User: The target is an ArsR family transcriptional regulator from unclassified Chloroflexota.

Target sequence: MQVYKAQADLIKALAHPTRLQILEILAVEESCVCHLTAILSQRQPYVSQQLMTLRNAGLVLDRKDGVMVYYRLAAPCIATLITLTRQLVSEAEGSLAFPPVPRSPVSGCPCPKCQGVGCWN

Starting minibinder: NEELDELLELMIEKGLEEDEILRDFVRDFYEEYSDYDDLEDKADSARFLYKDARRKGFDDFDDYMNQ

A model of the two together, with the target as the first chain:
């Protein structure tokens, strides 16, 4: 019983369009909040809250690098899970296509990866 | 709006004090995010954002979100 409750709670954390998009982006490369907000065209406090929900569910991890906080998937199997859910949607809705995930640099993103700042020294 | 009223009731049940600041904040949140989540997710997001906004000295949703 308790293991199925834990599984259901994990699935509930996935069941959100913005959180699924965040996980898809992180499956490509780790990202800071500013990078995610630029890709998602969302307000930063909202993205930060969604990241907190994912972190509390054990789906993402964070690390600090100076003043920047970078997020990544907690385990590779999370990317596999997201891929499988996309495949199910594509099979059921043959006309739907998932957009490609942008890679750094992303236009309008102030993060060091997109601006080329921080790591060259 | 029936879902907005349920959202506000949920936030009050979770311990937030009902006042005009809360009601206006939640209404503005709901108008922007009504199409994304189920009610429980909306309540969790709205409560988190409201508490963070008030801690940082914001009363207005758009002022807070434009940080």
């Amino acid at each position: 019983m308790q293991v199925y409750k834990a599984q259901a709670d994990l699935i509930k954390a996935l069941a959100h369009p913005t959180r699924l998009q965040i996980l898809e982006i992180l499956a490509v490369e780790e990202s800071c909040v500013c990078h995610l907000t630029a890709i998602l065209s969302q307000r930063q406090p909202y993205v930060s809250q969604q990241l907190m929900t994912l972190r509390n569910a054990g789906l993402v991890l964070d690390r600090k690098d100076g003043v920047m906080v970078y997020y990544r998937l907690a385990a590779p199997c999370i990317a596999t899970l997201i891929t499988l859910t996309r495949q199910l949607v594509s099979e059921a809705e043959g006309s739907l296509a998932f957009p490609p995930v942008p890679r750094s640099p992303v236009s309008g993103c102030p993060c060091p990866k997109c601006q080329g700042v921080g790591c060259w020294n | 709006n029936e879902e907005l009223d349920e959202l506000l009731e949920l936030m009050i049940e979770k311990g937030l004090e009902e006042d005009e600041i809360l009601r206006d904040f939640v209404r503005d949140f709901y108008e922007e995010y009504s199409d994304y989540d189920d009610l429980e997710d909306k309540a969790d997001s709205a409560r988190f954002l409201y508490k963070d906004a008030r801690r940082k000295g914001f009363d207005d949703f758009d002022d807070y979100m434009n940080q």

Advisor: Every structure and outcome here reflects a computed prediction of the interface, not a laboratory measurement.

User: Binder F29, in helix 2, only grazes target Y46. How does F29V change binding?

Advisor: It sharply erodes predicted binding, and the variant has no reliable placement on the target. Since F29 makes so little contact, its ring may instead support the binder's own fold. The starting design remains the reference.

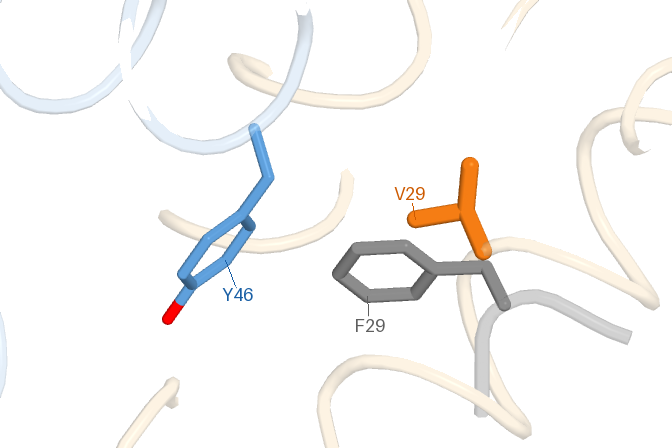
F29V beside target Y46, with the old side chain gray, the new one orange and the target blue. Each close-up shows one of several predicted models, with close polar atoms joined by dashes; only those that persist from model to model count as bonds in the text.

User: Binder E32 and D41 form salt bridges with target R43 and R19 respectively, while binder M65, in helix 4, rests against target R43, P45 and Y46. What's the effect of E32D, D41N and M65Q together?

Advisor: Strongly negative in the prediction, with no dependable pose. Shortening one acid, neutralizing another and making a hydrophobic position polar could each contribute.

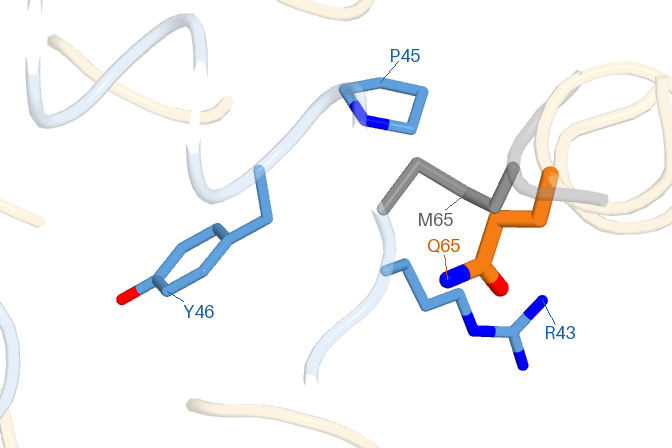
M65Q, overlaid on the reference pose, with target R43, P45 and Y46.

User: Binder loop residue Y36 brushes target H16, P17 and Q42. Binder S45 hydrogen-bonds to target Q49 and Q50, and binder Y64 lies against target P45. Do Y36E, S45T and Y64F undermine what the reference does well?

Advisor: No, they are predicted to build on it, and this variant becomes the reference. E36 hydrogen-bonds to target H16 and Y46, T45 trades the serine's bonds for packing against target Y46, and F64 still meets target P45. Binder L49 loses target Y46. A better-anchored loop may explain the gain, though no replacement is isolated.

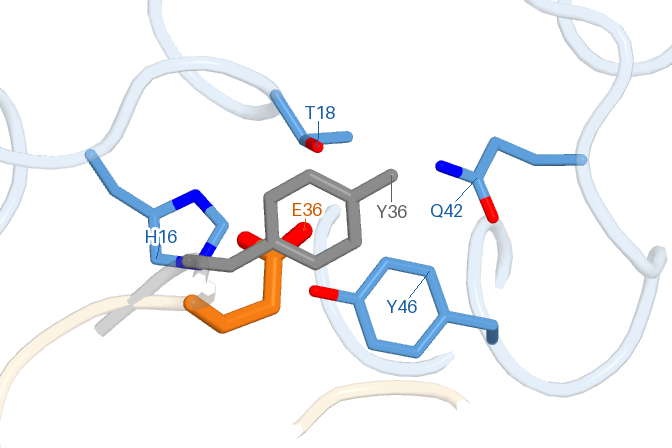
Y36E with target H16, T18, Q42 and Y46.

User: Any binding benefit from D41L and M65E, which replace helix 3's salt bridge to target R19 and the methionine against target R43, P45 and Y46?

Advisor: None, they are a large predicted liability. No convincing complex emerges. Leucine cannot pair with arginine's charge, and glutamate is probably costly to bury against proline and tyrosine.

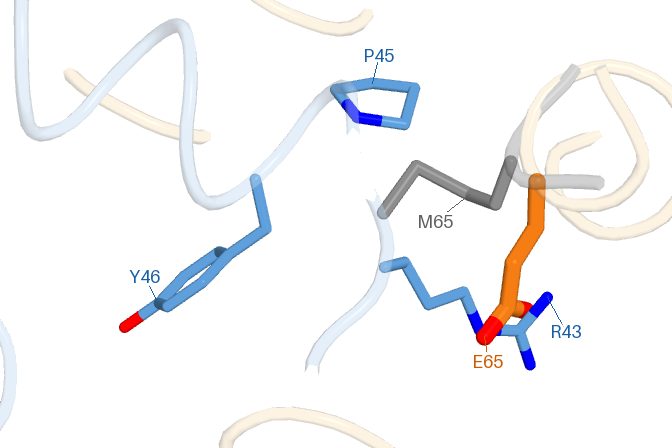
M65E, overlaid on the reference pose, with target R43, P45 and Y46.

User: In binder helix 4, F61 hardly reaches target R43, while M65 covers target R43, P45 and Y46. How do F61E and M65W change binding?

Advisor: They severely erode modelled binding, leaving the pose uncertain. A charge at 61 may disturb the binder's core, or tryptophan may crowd the interface.

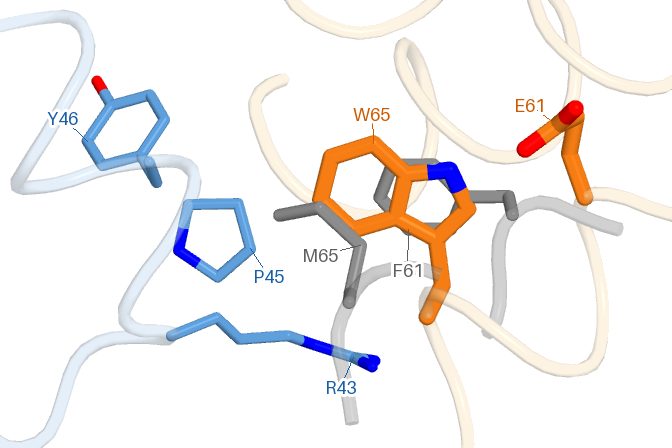
M65W and F61E, overlaid on the reference pose, with target R43, P45 and Y46.

User: Binder Y33 hydrogen-bonds to target Q42 and, like binder T45, leans on target Y46. Binder K56 has no lasting target contact. What's the effect of Y33F, T45D and K56R?

Advisor: Negative, by prediction. F33 keeps only the packing, and R56 stays unengaged. D45 hydrogen-bonds to target H16 and Q50 and packs against H16 and Y46. Binder D41 and L49 gain packing, but D41 loses its bridge to target R19, and binder M65 loses target Y46. An extra acid one helical turn from D41 may unsettle that bridge.

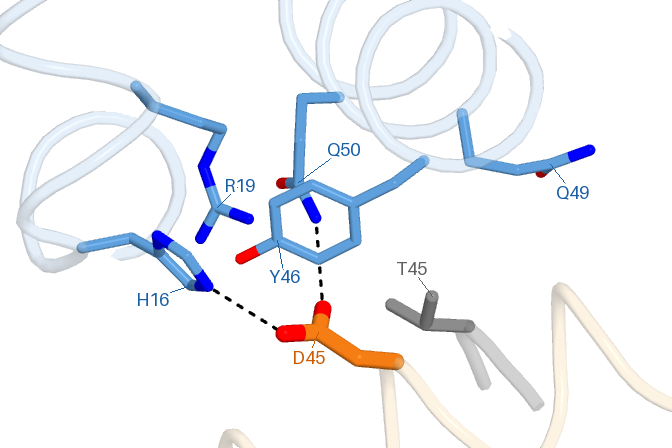
T45D with target H16, R19, Y46, Q49 and Q50.

User: Binder L49, in helix 3, sits against target P45. Does L49F undermine the reference?

Advisor: Yes, predicted binding falls steeply, and the binder cannot be placed with confidence. Both side chains are hydrophobic, so the ring's size or shape is the likely problem.

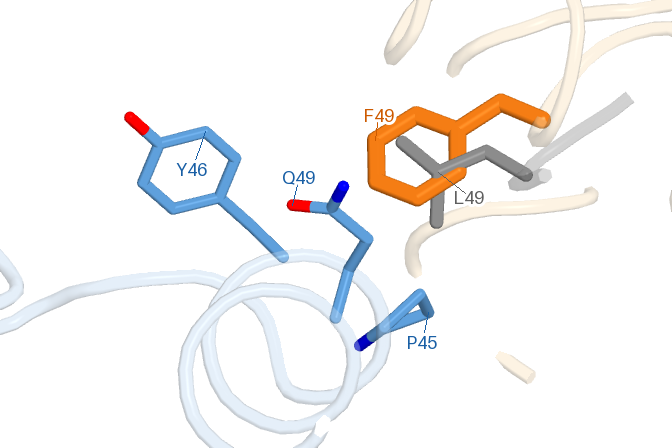
L49F with target P45, Y46 and Q49.

User: Binder L8, in helix 1, has no regular target contact. In the binder's loop, E36 hydrogen-bonds to target H16 and Y46, and D37 rests on H16. Any benefit from L8N, E36Y and D37Y?

Advisor: None, the set is a predicted liability. Y36 packs against target H16 and P17 without the hydrogen bonds, and Y37 finds no stable partner. This fits a preference for glutamate at 36, although the other replacements may share the cost.

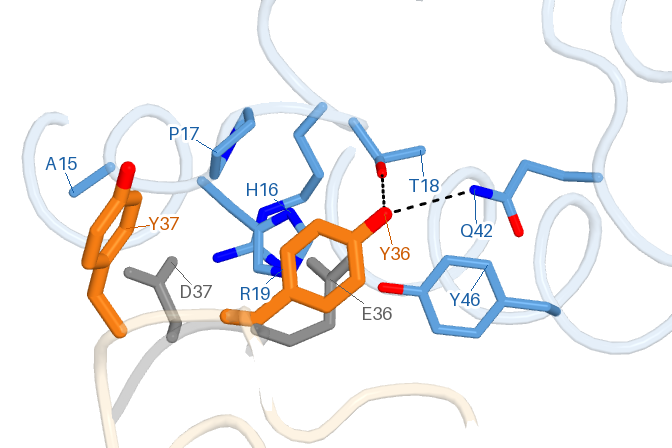
E36Y and D37Y with nearby target residues, including H16, P17 and Y46.

User: Binder Y33 contacts target Q42 and Y46, binder M65 spans target R43, P45 and Y46, and binder N66 hydrogen-bonds to R43. How do Y33V, M65F and N66Q change binding?

Advisor: They are expected to erode it greatly, and no trustworthy pose remains. Reshaping several side chains around target R43 and Y46 plausibly spoils the fit.

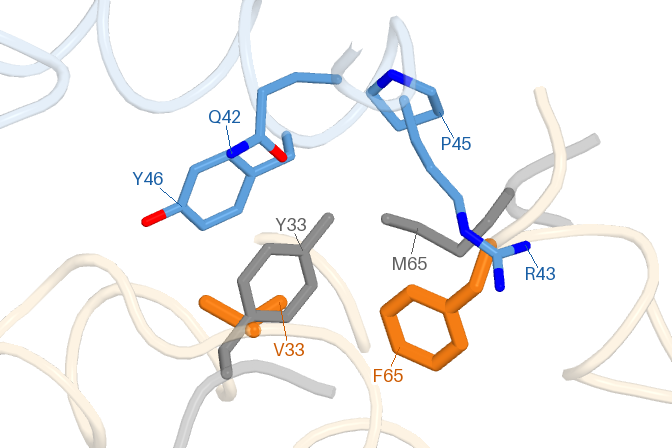
M65F and Y33V, overlaid on the reference pose, with target Q42, R43, P45 and Y46.

User: In binder helix 2, D24 has no steady partner on the target, while Y33 bonds to target Q42 and packs against Y46. What's the effect of D24R and Y33F?

Advisor: Neutral in the prediction, so the reference stays. F33 loses the hydrogen bond but keeps the packing, suggesting that the ring matters more than the hydroxyl. That also points toward T45D in the earlier setback involving Y33F.

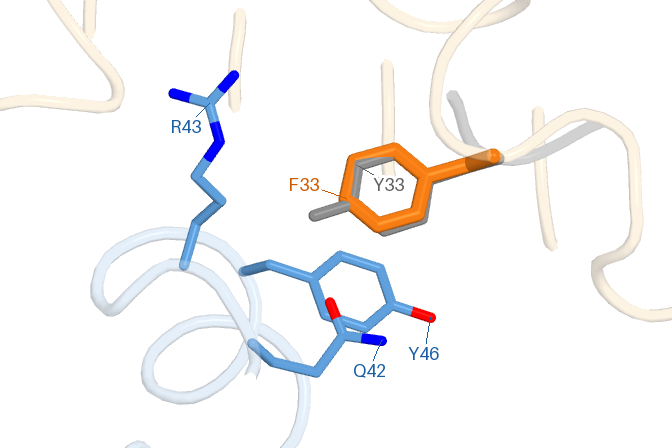
Y33F with target Q42, R43 and Y46.

User: Binder F48, in helix 3, lies against target Q49, and binder D62, in helix 4, forms a salt bridge with target R43. Do F48A and D62E undermine the reference?

Advisor: No, they improve predicted binding, and both carry forward into a new reference. Each keeps its contact, and binder T45 gains a hydrogen bond to target Q50. Less bulk may let helix 3 settle better, or the longer acid may reach R43 more comfortably.

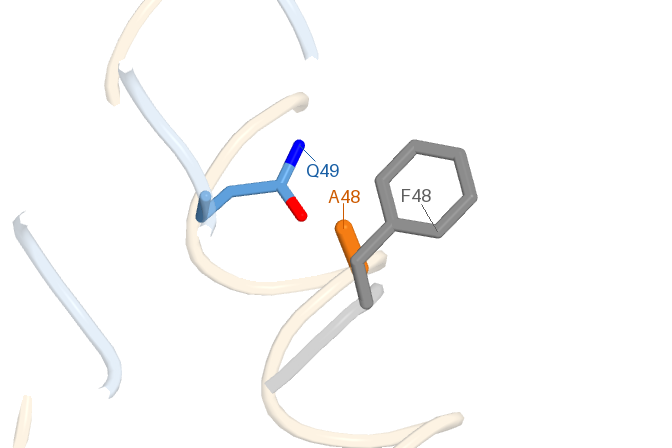
F48A with target Q49.

User: Binder Y33 now rests on target Y46, and binder F64 on target P45. Any benefit from Y33R and F64W?

Advisor: None, the predicted loss is large, with no clear binding arrangement. R33 may be repelled by target R43, and tryptophan may be too big beside the proline.

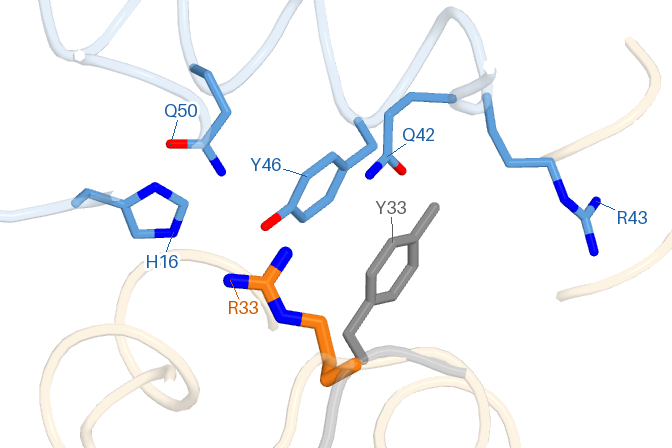
Y33R, overlaid on the reference pose, with target H16, Q42, R43, Y46 and Q50.

User: In this reference, binder E36 hydrogen-bonds to target T18, binder D41 touches target H16 and bridges to R19, and binder T45 meets target Y46 and Q50. How do E36D, D41Y and T45V change binding?

Advisor: They erode computed binding heavily. D36 disengages, Y41 lies against target K12, A13 and T53, and V45 packs against target Y46 and Q49 without the Q50 bond. Binder L49 also reaches target Q49. The added packing apparently cannot make up for the lost polar interactions.

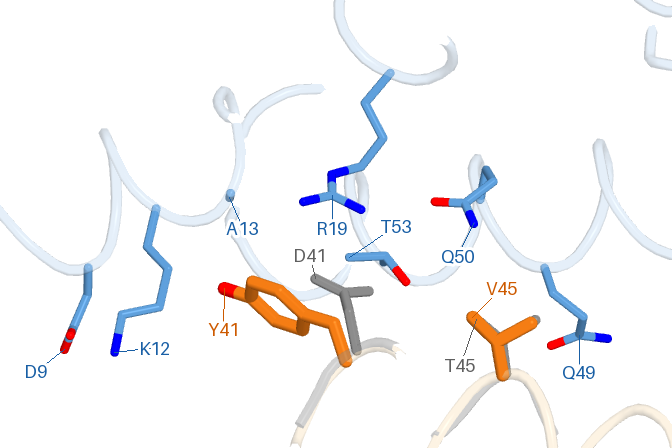
D41Y and T45V, with the old binder overlaid on the new pose, near target K12, A13, R19, Q49, Q50 and T53.

User: Target R43 has a salt bridge to binder E62, a hydrogen bond to binder N66 and packing from binder M65, which also covers target P45 and Y46. What's the effect of E62K, M65W and N66D?

Advisor: Strongly negative, as modelled. D66 forms a salt bridge with R43, and W65 makes a backbone hydrogen bond to it, packing against R43 and Y46 but no longer P45. K62 has no lasting contact, and binder E32 loses its bridge too. Reversing a charge beside the arginine probably disrupts the surrounding acidic cluster, though tryptophan may contribute.

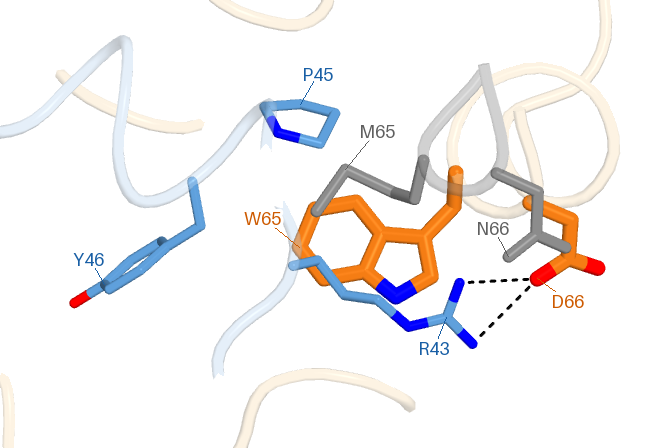
M65W and N66D with target R43, P45 and Y46.

User: Do E62D and M65I undermine the reference's salt bridge to target R43 and its packing against target R43, P45 and Y46?

Advisor: Yes, predicted binding weakens. D62 loses the bridge, and I65 keeps R43 and P45 but misses Y46. Binder T45 loses its bond to target Q50, while binder L49 gains target Q49. Aspartate makes the bridge in the starting design, so its shortness alone is an incomplete explanation, and branched isoleucine may shift the fit.

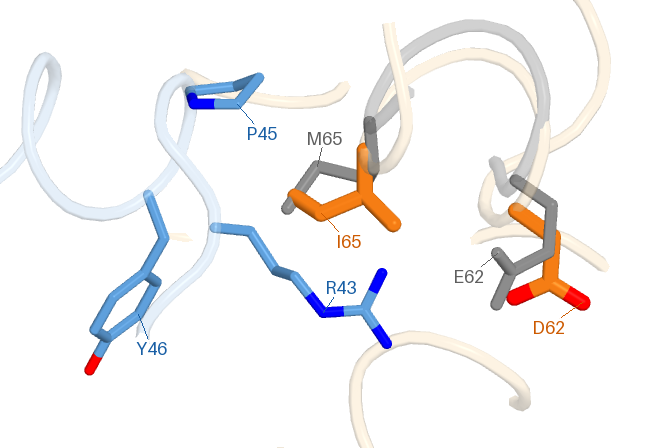
M65I and E62D with target R43, P45 and Y46.

User: Binder loop residue D37 packs against and hydrogen-bonds to target H16. Any benefit from D37G?

Advisor: Yes, a predicted benefit, making this variant the reference. G37 only skims target H16 and P17, and binder T45 loses its bond to target Q50, but binder E36 now packs against H16. The contacts alone hardly explain the gain. Glycine may allow a more favorable loop shape.

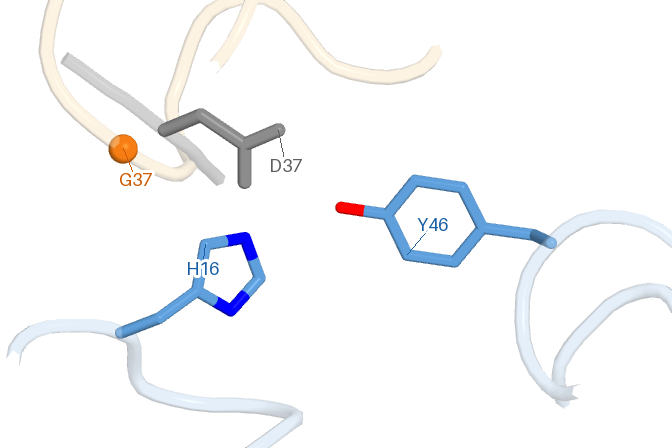
D37G with target H16 and Y46.

User: Binder E32, in helix 2, forms a salt bridge with target R43. How does E32Q change binding?

Advisor: It leaves predicted binding about as is, and the reference keeps E32. Q32 hydrogen-bonds to R43, and binder E36 adds packing against target P17. A neutral partner seems sufficient here, perhaps because binder E62 still supplies a charge.

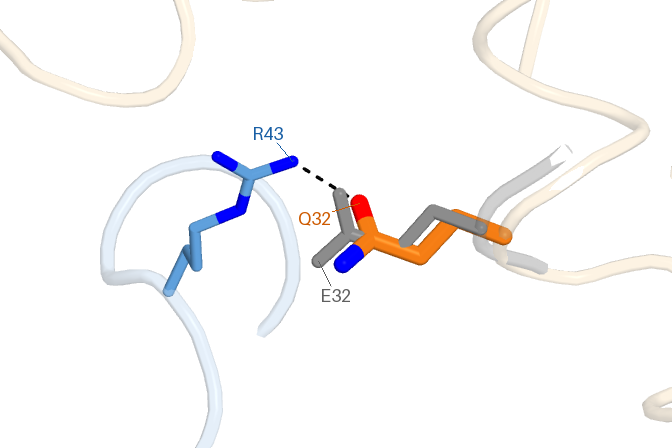
E32Q with target R43.

User: Binder Y33 leans on target Y46, while binder D41 and E62 pair with target R19 and R43 respectively. What's the effect of Y33I, D41P and E62K?

Advisor: Very negative in the prediction, with no credible pose. The ring and both acids are gone, and proline may distort helix 3, so the cause cannot be singled out.

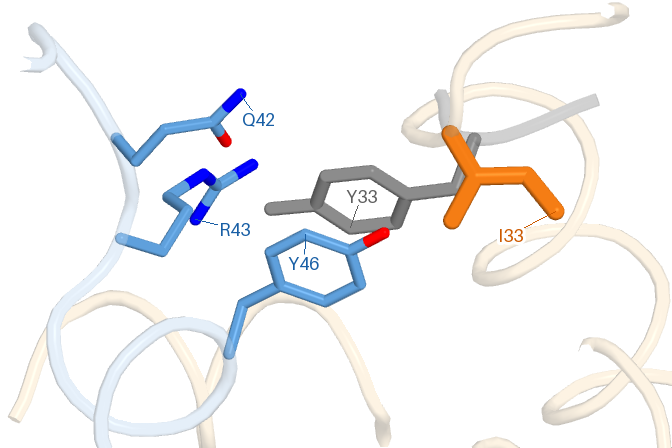
Y33I, overlaid on the reference pose, with target Q42, R43 and Y46.

User: Which design is best overall?

Advisor: The one carrying Y36E, D37G, S45T, F48A, D62E and Y64F. It is predicted to bind far better than the start, with a confidently modelled interface.

Final sequence: NEELDELLELMIEKGLEEDEILRDFVRDFYEEYSDEGDLEDKADTARALYKDARRKGFDDFEDFMNQ

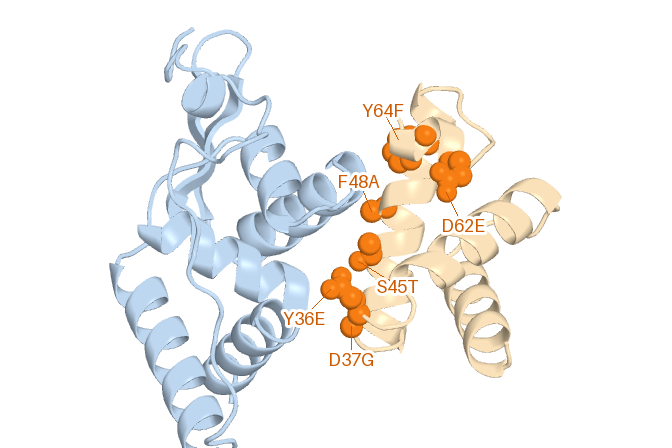
The final complex, with the target pale blue, the binder pale orange and side chains that differ from the start as orange spheres.

User: What does this target want from a binder?

Advisor: The predictions favor polar partners for the target's arginines and closely fitted packing around its P45 and Y46. Binder E32, E62 and N66 surround target R43, with glutamine tolerated at 32, while binder D41 pairs with target R19.

For packing, they favor an aromatic ring at binder 33 and threonine at 45 against target Y46, with binder L49, F64 and M65 against target P45. Alanine suffices at binder 48. In the binder's loop, they favor glutamate at 36, reaching target H16, T18 and Y46, followed by glycine.

The clearest replacements to avoid are F29V and L49F, each strongly unfavorable alone. Variants that replace binder D41 or M65, remove the ring at 33 or put lysine at 62 also consistently lose predicted binding, though each of those changes comes with others, so its own cost remains uncertain.